# Mutating an antibody Fv against a DUF1488 domain-containing protein

The target was a DUF1488 domain-containing protein: MALLDPARQKLITVLDFPNPSRSYDASRHCVCFWGYDNSREITFMVDDAMLRNLQPGVGSDERSVLGVFDEFREKVLEIAKKQYVGGPQNRYSIS

The starting Fv, with heavy (HC) and light (LC) chains each numbered sequentially: VH: QVQLVQSGAEVKKPGSSVKVSCKASGGTFSSFRISWVRQAPGQGLEWMGGILPFSGDTNYAQKFQGRVTITADESTSTAYMELSSLRSEDTAVYYCARKPGWNGLGAAIWGQGTMVTVSS VL: DIQMTQSPSTLSASVGDRVTITCRASRDIDKWLAWYQQKPGKAPKLLIYLADKLQSGVPSRFSGSGSGTEFTLTISSLQPDDFATYYCQQSDTPPPYTFGGGTKVEIK

Computed backbone of the complex, before any changes:
């Protein structure tokens, strides 16, 4: 009988994004959003420039940047999942 | 949930234009791309173009570039697709579609379709 | 525009069969791929998004896999309701979001 490695199962992290909220941080020029590794909250910050590259020509105002984030949210979440490594780091920047 | 309701069937002559409407209700209109997809009888699905209503920014498939114009009116929550210089090959059902909201990718929300018949 | 090549174009199968449909992209589209089912006279219905995620309300006999340029839709045990035409669609940035040519699944 093949047994699953308990340490391997404990290292499988599931970063989830149940909270659809996001906010614009004008001082950092980014959109903040939150993921959860079980009950642990992880803050992600995706910069304005990265978002405007997804939709060139869209303005730099908060409404436009949040609109691009909302349209491309699932792609940004997949990028966040790829960057997430677990451990003590609870803030990540996406650029 | 967002619903998309399209304008009624149209019969057009070659060389003319058609403008199909797609009205959204029951949710956010401005934040998400409205795409237009057509299907000729017995044929496959063809993505034509789309618009981001909050910015007015559009994208078109190369095949339709120059003949299709997509617009949106945030005040009425309505998107429009206009196809010009109609030919018999443009006879098709035209759909509008979008993602359901902040969760999910792919077009889960479709209009009922608008049959456009081009005949002389 | 990204070209999506779908195969086979037509497939004959019996209830209970395992059905596999493939879709190939002309360039790497990561996992930005969706699968749709369409029955005559109706709008397409989303089955799978992000290559392998099942849309709410879709039976678990449907599954998707693949990344990059090669993708598959599998129906583990074909049911009478599954005789339909299936389309893949890529949604890589930027648009256009092109469809495959379709696969008609017919009763054998």
């Amino acid at each position: 009988m093949a047994l699953l490695d308990p340490a391997r199962q404990k290292l499988i992290t599931v970063l989830d994004f149940p909270n659809p909220s996001r906010s614009y941080d004008a001082s950092r020029h980014c959109v903040c959003f939150w993921g959860y590794d079980n009950s642990r909250e992880i803050t992600f910050m995706v910069d304005d420039a990265m978002l405007r590259n997804l939709q060139p020509g869209v303005g730099s105002d908060e409404r436009s940047v949040l609109g691009v984030f909302d349209e491309f949210r699932e792609k940004v979440l997949e990028i966040a999942k790829k960057q997430y490594v677990g451990g003590p780091q609870n803030r990540y920047s996406i650029s | 949930q967002v619903q998309l309701v399209q304008s009624g069937a149209e019969v057009k002559k070659p060389g003319s234009s058609v403008k199909v409407s797609c009205k959204a209700s029951g949710g956010t209109f401005s934040s998400f791309r409205i795409s237009w997809v057509r299907q000729a009888p017995g044929q496959g699905l063809e993505w034509m173009g789309g618009i981001l209503p909050f910015s007015g920014d559009t994208n078109y498939a190369q095949k339709f570039q120059g003949r299709v114009t997509i617009t949106a009116d945030e005040s009425t929550s309505t998107a429009y697709m206009e196809l010009s210089s109609l030919r018999s090959e443009d006879t098709a059902v035209y759909y509008c579609a979008r993602k359901p909201g902040w969760n999910g990718l792919g077009a889960a929300i479709w209009g009922q379709g608008t049959m456009v018949t081009v005949s002389s | 525009d990204i070209q999506m090549t779908q195969s086979p174009s037509t497939l004959s199968a019996s209830v209970g069969d395992r059905v596999t449909i493939t879709c190939r992209a002309s360039r790497d589209i990561d996992k930005w791929l969706a699968w749709y089912q369409q029955k005559p006279g109706k709008a397409p219905k989303l089955l799978i998004y992000l290559a392998d995620k099942l849309q709410s309300g879709v039976p678990s006999r449907f599954s998707g896999s693949g990344s990059g340029t090669e993708f598959t839709l599998t129906i583990s045990s074909l049911q009478p309701d599954d005789f339909a035409t299936y389309y893949c669609q890529q949604s890589d940035t930027p648009p256009p979001y092109t469809f495959g040519g379709g696969t008609k699944v017919e009763i054998k």

Every structure and outcome here is a computed prediction, not a laboratory measurement.

## 1. LC Pro95→Val

The binder was changed by LC Pro95→Val, and what followed for predicted binding was impairment. The proline, in CDR-L3, had made no consistent contact with the target, and the valine design could not be placed reliably. Contacts did not explain the loss, although removing a proline can loosen a loop. The starting design was kept.

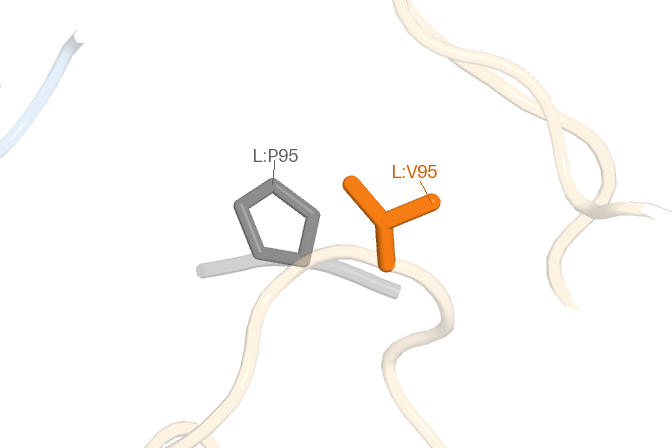
LC Pro95→Val laid onto the earlier pose, with no target residue near enough to draw; close-ups show the old side chain in gray, the new in orange and target residues in blue. Only one of the repeated predictions is pictured each time, with dashes for its possible hydrogen bonds; only those that persist from model to model count as bonds in the text.

## 2. HC Leu52→Pro

HC Leu52→Pro, placed in the starting design, seemed unfavorable to predicted binding. This CDR-H2 leucine had rested against target Gln55 and Glu71, and with proline no trustworthy complex emerged. Proline has less reach and restricts the backbone, so it may have both withdrawn the contact and distorted the loop.

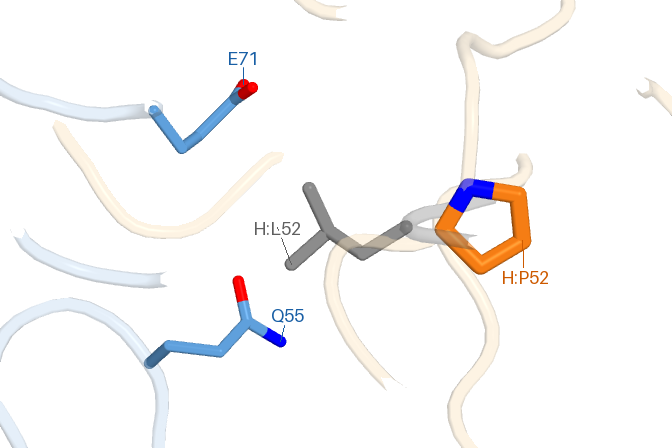
HC Leu52→Pro, with target Gln55 and Glu71.

## 3. HC Leu52→Arg

For HC Leu52→Arg, the predicted binding outlook was negative. Arginine might have paired with target Glu71, but the leucine's contacts gave way to an uncertain binding mode. The site probably suited a nonpolar side chain better than a charged one, which is costly to shield from water. Leucine stayed.

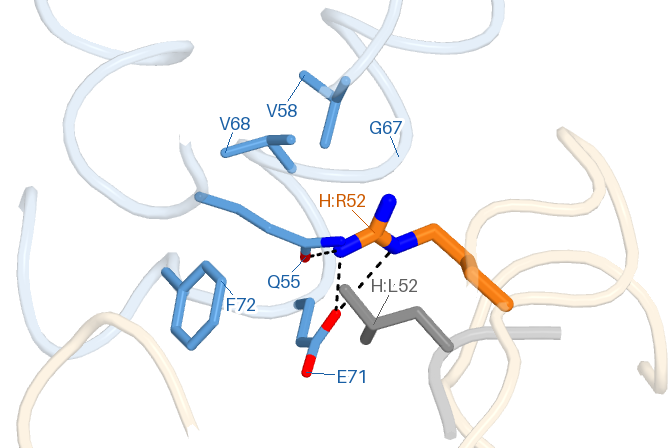
HC Leu52→Arg, with target Gln55, Val58, Val68, Glu71 and Phe72 among the residues drawn.

## 4. HC Leu52→Phe

In silico, the affinity of the HC Leu52→Phe design improved over the starting design. Leucine had met target Gln55 and Glu71, whereas phenylalanine lay against Val68 and Glu71. Nearby, HC Asn59 gained a hydrogen bond to target Gln55, while HC Phe54 left target Val68 and HC Trp102 stopped packing against target Asp70. The broad ring plausibly covered this partly nonpolar helix face better. This became the best design so far.

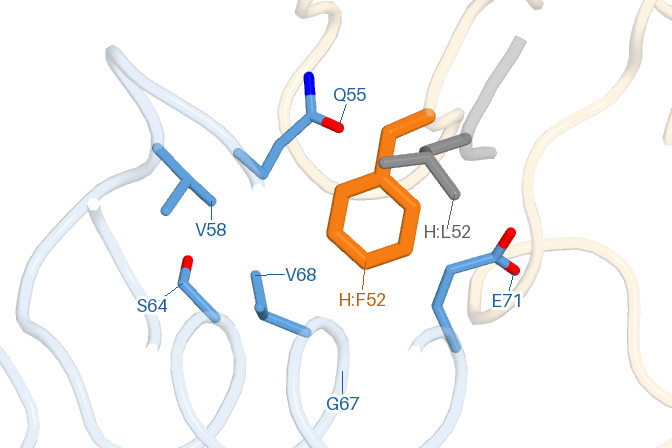
HC Leu52→Phe, with target Gln55, Val68 and Glu71 among the residues drawn.

## 5. HC Leu105→Ala

The HC Leu105→Ala design was expected to bind more strongly than the best design so far. In CDR-H3, leucine had leaned on target Lys75; alanine sat against Glu74 instead, and HC Asn103 gained a hydrogen bond to target Arg73. A smaller side chain may have let the loop settle against this charged stretch of helix. The mutation was carried forward alongside HC Phe52.

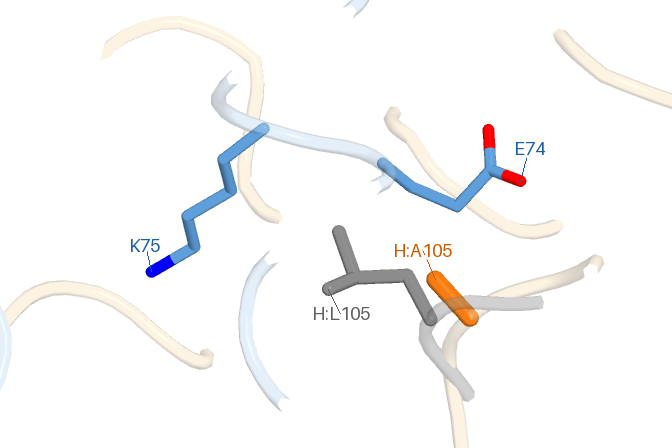
HC Leu105→Ala, with target Glu74 and Lys75.

## 6. HC Phe52→Leu

Once HC Phe52→Leu was made, the binder was predicted to grip the target more loosely than the best design so far. With HC Ala105 present, phenylalanine had reached target Gln55, Glu71 and Phe72, and leucine missed Phe72. A regained salt bridge from HC Arg33 to target Glu71, and contact between HC Phe54 and target Val68, did not compensate. The reversal supported the value of the ring, which was retained.

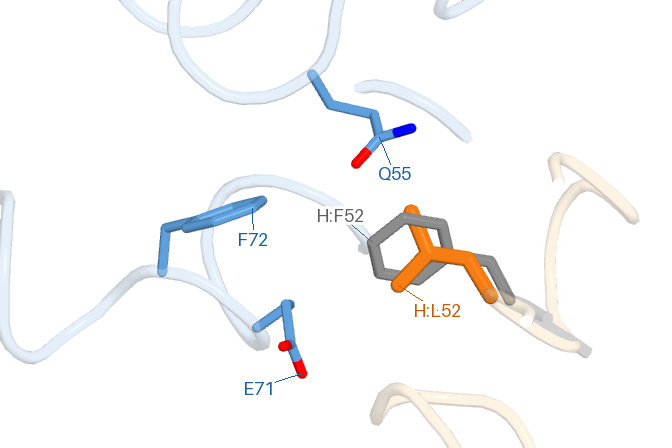
HC Phe52→Leu, with target Gln55, Glu71 and Phe72.

## 7. HC Lys99→Asn

Introducing HC Lys99→Asn brought a large impairment in predicted binding. This CDR-H3 lysine had hydrogen-bonded to the backbone of target Asp70 and Glu71 and lain against Glu71. With asparagine, the complex could not be modelled with confidence. A short, neutral amide presumably lacked both the reach and the positive charge that suited this acidic patch.

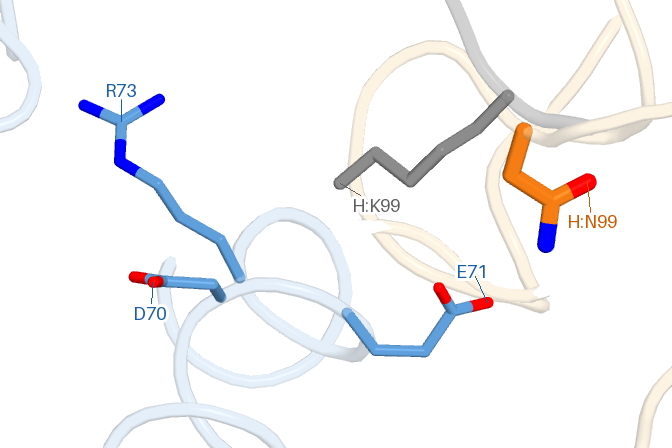
HC Lys99→Asn laid onto the earlier pose, with target Asp70, Glu71 and Arg73.

## 8. LC Thr93→Ile

LC Thr93→Ile appeared unfavorable to modelled binding when placed in the best design so far. The CDR-L3 threonine had touched target Leu54 and hydrogen-bonded to its backbone. Isoleucine kept the contact and added target Phe72, but had no hydroxyl for the bond. The extra nonpolar contact apparently did not repay that loss, and threonine stayed.

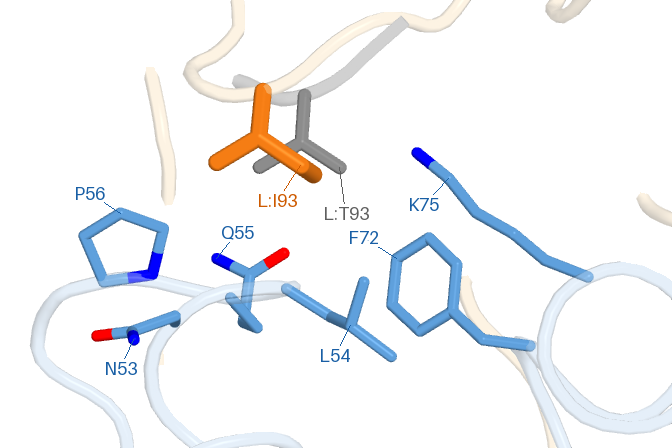
LC Thr93→Ile, with target Leu54 and Phe72 among the residues drawn.

## 9. HC Ser31→Phe

The computed binding outlook for HC Ser31→Phe was strongly negative. The CDR-H1 serine had only grazed target Gly67 and Asp70, and phenylalanine left the docking unresolved. A light contact need not mean spare room: the ring may have crowded the helix beside a carboxylate that preferred a polar neighbor.

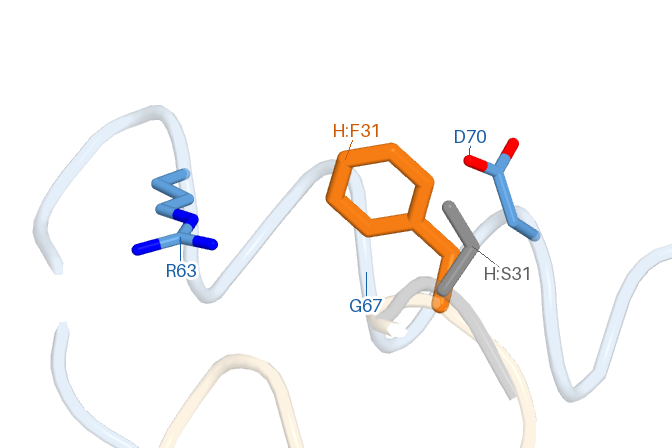
HC Ser31→Phe laid onto the earlier pose, with target Arg63, Gly67 and Asp70.

## 10. LC Leu50→Phe

With LC Leu50→Phe, computed affinity declined relative to the best design so far. The CDR-L2 leucine had brushed target Glu74 and Glu78. Phenylalanine pressed against Glu78, and LC Trp32 gained contact with target Glu74, but HC Asn103 lost its hydrogen bond to target Arg73. Added bulk on this acidic surface may have displaced CDR-H3, so the mutation was dropped.

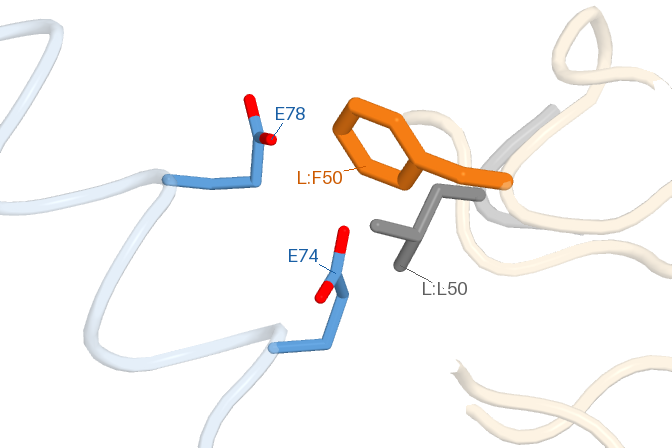
LC Leu50→Phe, with target Glu74 and Glu78.

## 11. HC Ser55→Lys

The HC Ser55→Lys design was predicted to bind much more weakly than the best design so far. Serine, in CDR-H2, had made only a glancing contact with target Ser64, and no dependable arrangement was found with lysine. The long side chain may not have fitted, and its charge could have been unwelcome near target Arg63.

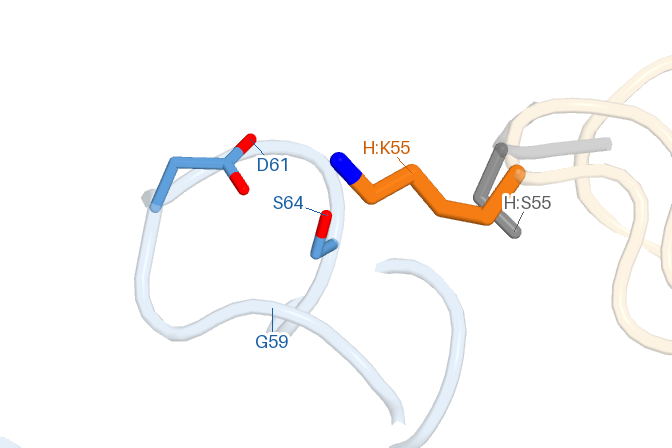
HC Ser55→Lys, with target Gly59, Asp61 and Ser64.

## 12. LC Tyr97→Phe

With LC Tyr97→Phe made, the binder was expected to hold the target about as tightly as before. The CDR-L3 tyrosine had skimmed target Phe72. Phenylalanine made no lasting contact, while LC Thr93 came to rest on that target ring. The hydroxyl seemed to contribute little, but with no gain, tyrosine was kept.

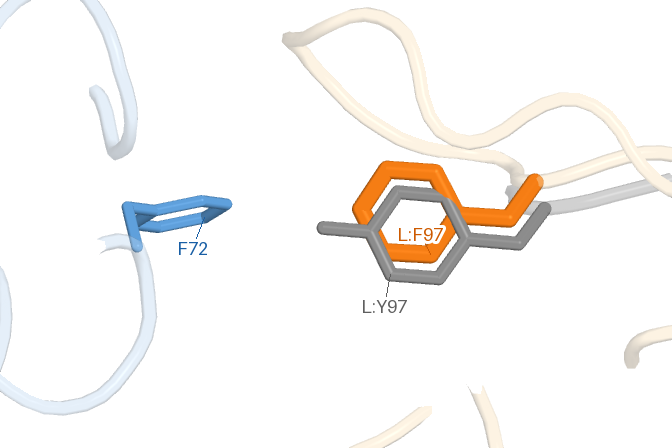
LC Tyr97→Phe, with target Phe72.

## 13. LC Thr93→Tyr

The binder was changed by LC Thr93→Tyr, and predicted binding was severely impaired. Threonine's contact and backbone hydrogen bond with target Leu54 were replaced by an unreliable pose. Tyrosine also has a hydroxyl, but carries it at the far end of a large ring. Together with the isoleucine result, this suggested a need for a small side chain with a hydrogen-bonding group close to its backbone.

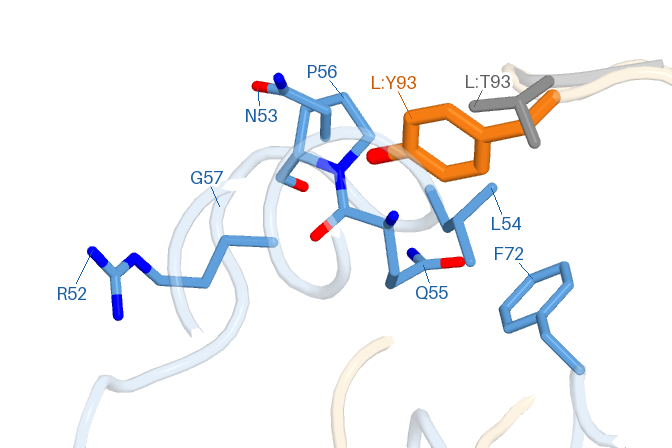
LC Thr93→Tyr laid onto the earlier pose, with target Leu54, Gln55 and Phe72 among the residues drawn.

## 14. LC Lys53→His

LC Lys53→His seemed inconsequential for predicted binding. The CDR-L2 lysine had formed a salt bridge with target Glu78 but also sat near the like charge of target Lys81. Histidine hydrogen-bonded to Glu78 instead. Giving up an attraction and a repulsion together may have evened out, and lysine remained.

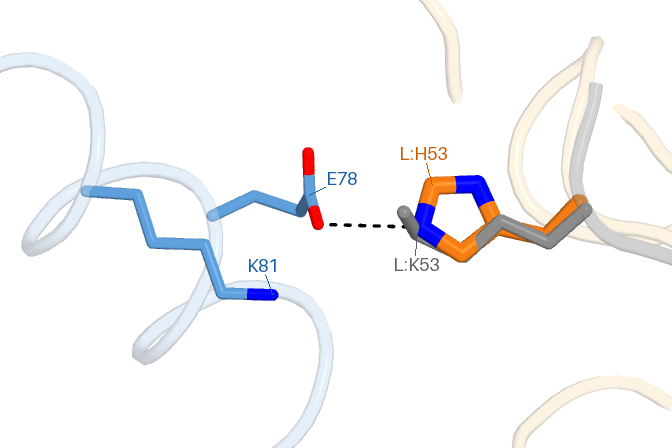
LC Lys53→His, with target Glu78 and Lys81.

## 15. LC Asp92→Glu

For LC Asp92→Glu, the modelled binding outlook was neutral. Both acids made only marginal contact with target Lys75 from CDR-L3. The longer side chain kept the same charge and found no new partner, which probably explained the tie. Aspartate was kept.

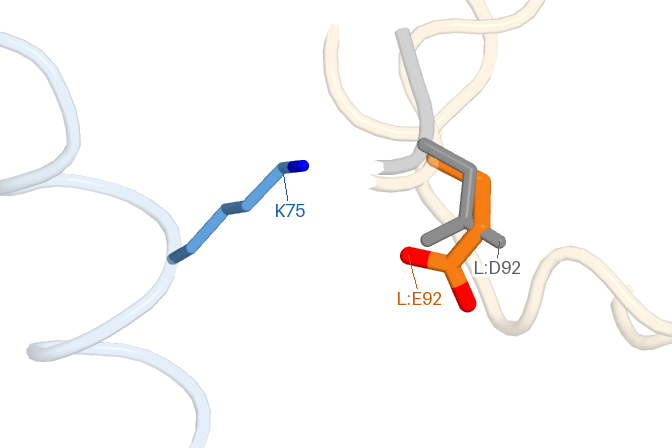
LC Asp92→Glu, with target Lys75.

## 16. LC Pro95→Val

In silico, LC Pro95→Val greatly improved affinity over the best design so far. Proline had lacked a stable contact, and valine only just reached target Gln55. The larger changes lay elsewhere: HC Ser31 met and hydrogen-bonded to target Asp70, HC Phe52 exchanged target Phe72 for Val58, and HC Phe54 left target Ser64 and Gly67.

Freeing CDR-L3 from the proline may have let the whole Fv reseat. The same mutation had lowered predicted binding in design 1, before HC Phe52 and HC Ala105 were present, so its benefit apparently depended on one or both. It was carried forward.

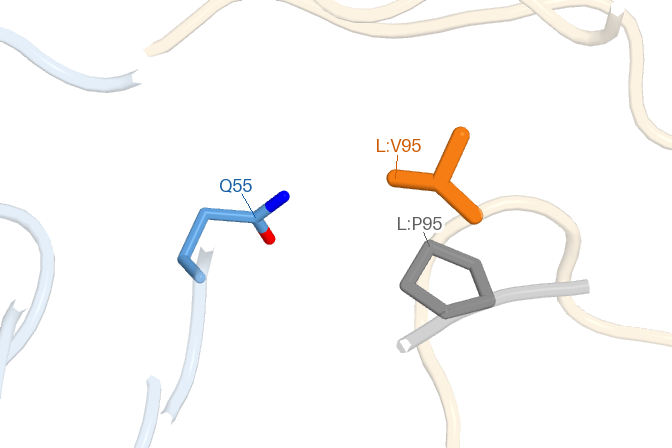
LC Pro95→Val, with target Gln55.

## 17. LC Asp92→Gln

The LC Asp92→Gln design was expected to bind on par with the best design so far. Aspartate now had a salt bridge to target Lys75, as well as a hydrogen bond from its own backbone. Glutamine kept only the backbone bond, and the backbone of LC Ser91 gained one to the same lysine. Either this compensated or the charge mattered little. Aspartate stayed.

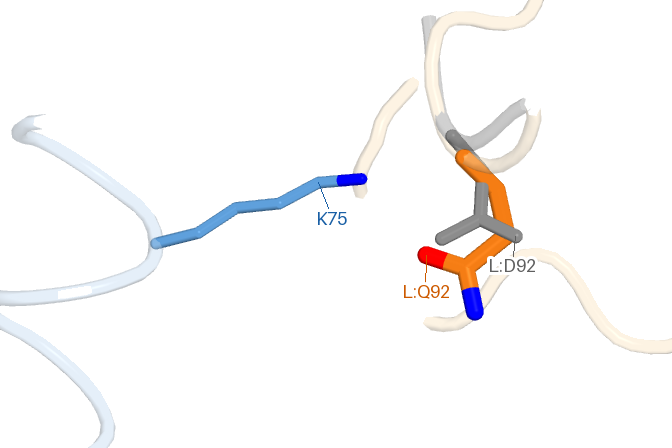
LC Asp92→Gln, with target Lys75.

## 18. HC Ser55→Phe

Once HC Ser55→Phe was made, the predicted grip was far looser than that of the best design so far. Serine had nestled against target Arg63 and Ser64. Phenylalanine added Val58 and Gly67, but HC Phe52 lost those same target residues, and HC Ser31 no longer packed against target Asp70. New contact between LC Leu50 and target Glu74 did not make up for this. As with lysine here, bulk seemed to be the problem, this time displacing useful neighbors. Serine was kept.

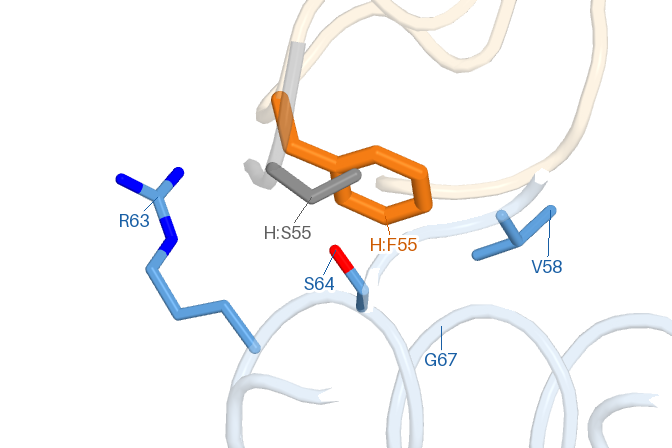
HC Ser55→Phe, with target Val58, Arg63, Ser64 and Gly67.

## The final design and what the target wants

The best overall was design 16, carrying HC Leu52→Phe + HC Leu105→Ala + LC Pro95→Val. It was predicted to bind far better than the start, with a confidently modelled interface.

Its sequence was: VH: QVQLVQSGAEVKKPGSSVKVSCKASGGTFSSFRISWVRQAPGQGLEWMGGIFPFSGDTNYAQKFQGRVTITADESTSTAYMELSSLRSEDTAVYYCARKPGWNGAGAAIWGQGTMVTVSS VL: DIQMTQSPSTLSASVGDRVTITCRASRDIDKWLAWYQQKPGKAPKLLIYLADKLQSGVPSRFSGSGSGTEFTLTISSLQPDDFATYYCQQSDTPVPYTFGGGTKVEIK

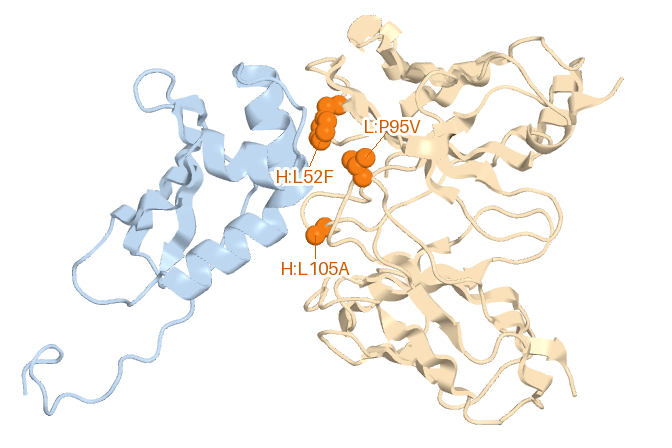
The whole final complex, with the target in pale blue, the binder in pale orange and side chains that differ from the start as orange spheres.

The predictions favored an aromatic ring at HC 52, covering target Gln55, Val58, Gly67, Val68 and Glu71. Along the acidic helix face, they favored a long, positive side chain at HC 99, where lysine bonded to the backbone of target Asp70 and Glu71 and paired with Glu74. Small residues did best close to the helix: HC Ser31 at target Asp70, HC Ser55 at target Arg63 and Ser64, and HC Ala105 at target Glu74.

Other contacts went untested by mutation. HC Arg33 hydrogen-bonded to target Gln55 and Glu71, HC Asp57 bonded to target Gly59 and Ser64, and framework HC Glu74 paired with target Arg63. LC Trp32 lay across target Glu74, Lys75 and Glu78.

In the light chain, the predictions favored small, polar threonine at 93, and valine at 95 only once the heavy-chain mutations were in place. LC 53, 92 and 97 tolerated the modest substitutions tried. The changes to avoid were bulk at HC 31, HC 55, LC 50 and LC 93, proline or arginine at HC 52, and a short, neutral replacement for HC Lys99. Extra contact by one side chain was not favored when it cost a hydrogen bond or displaced a well-placed neighbor.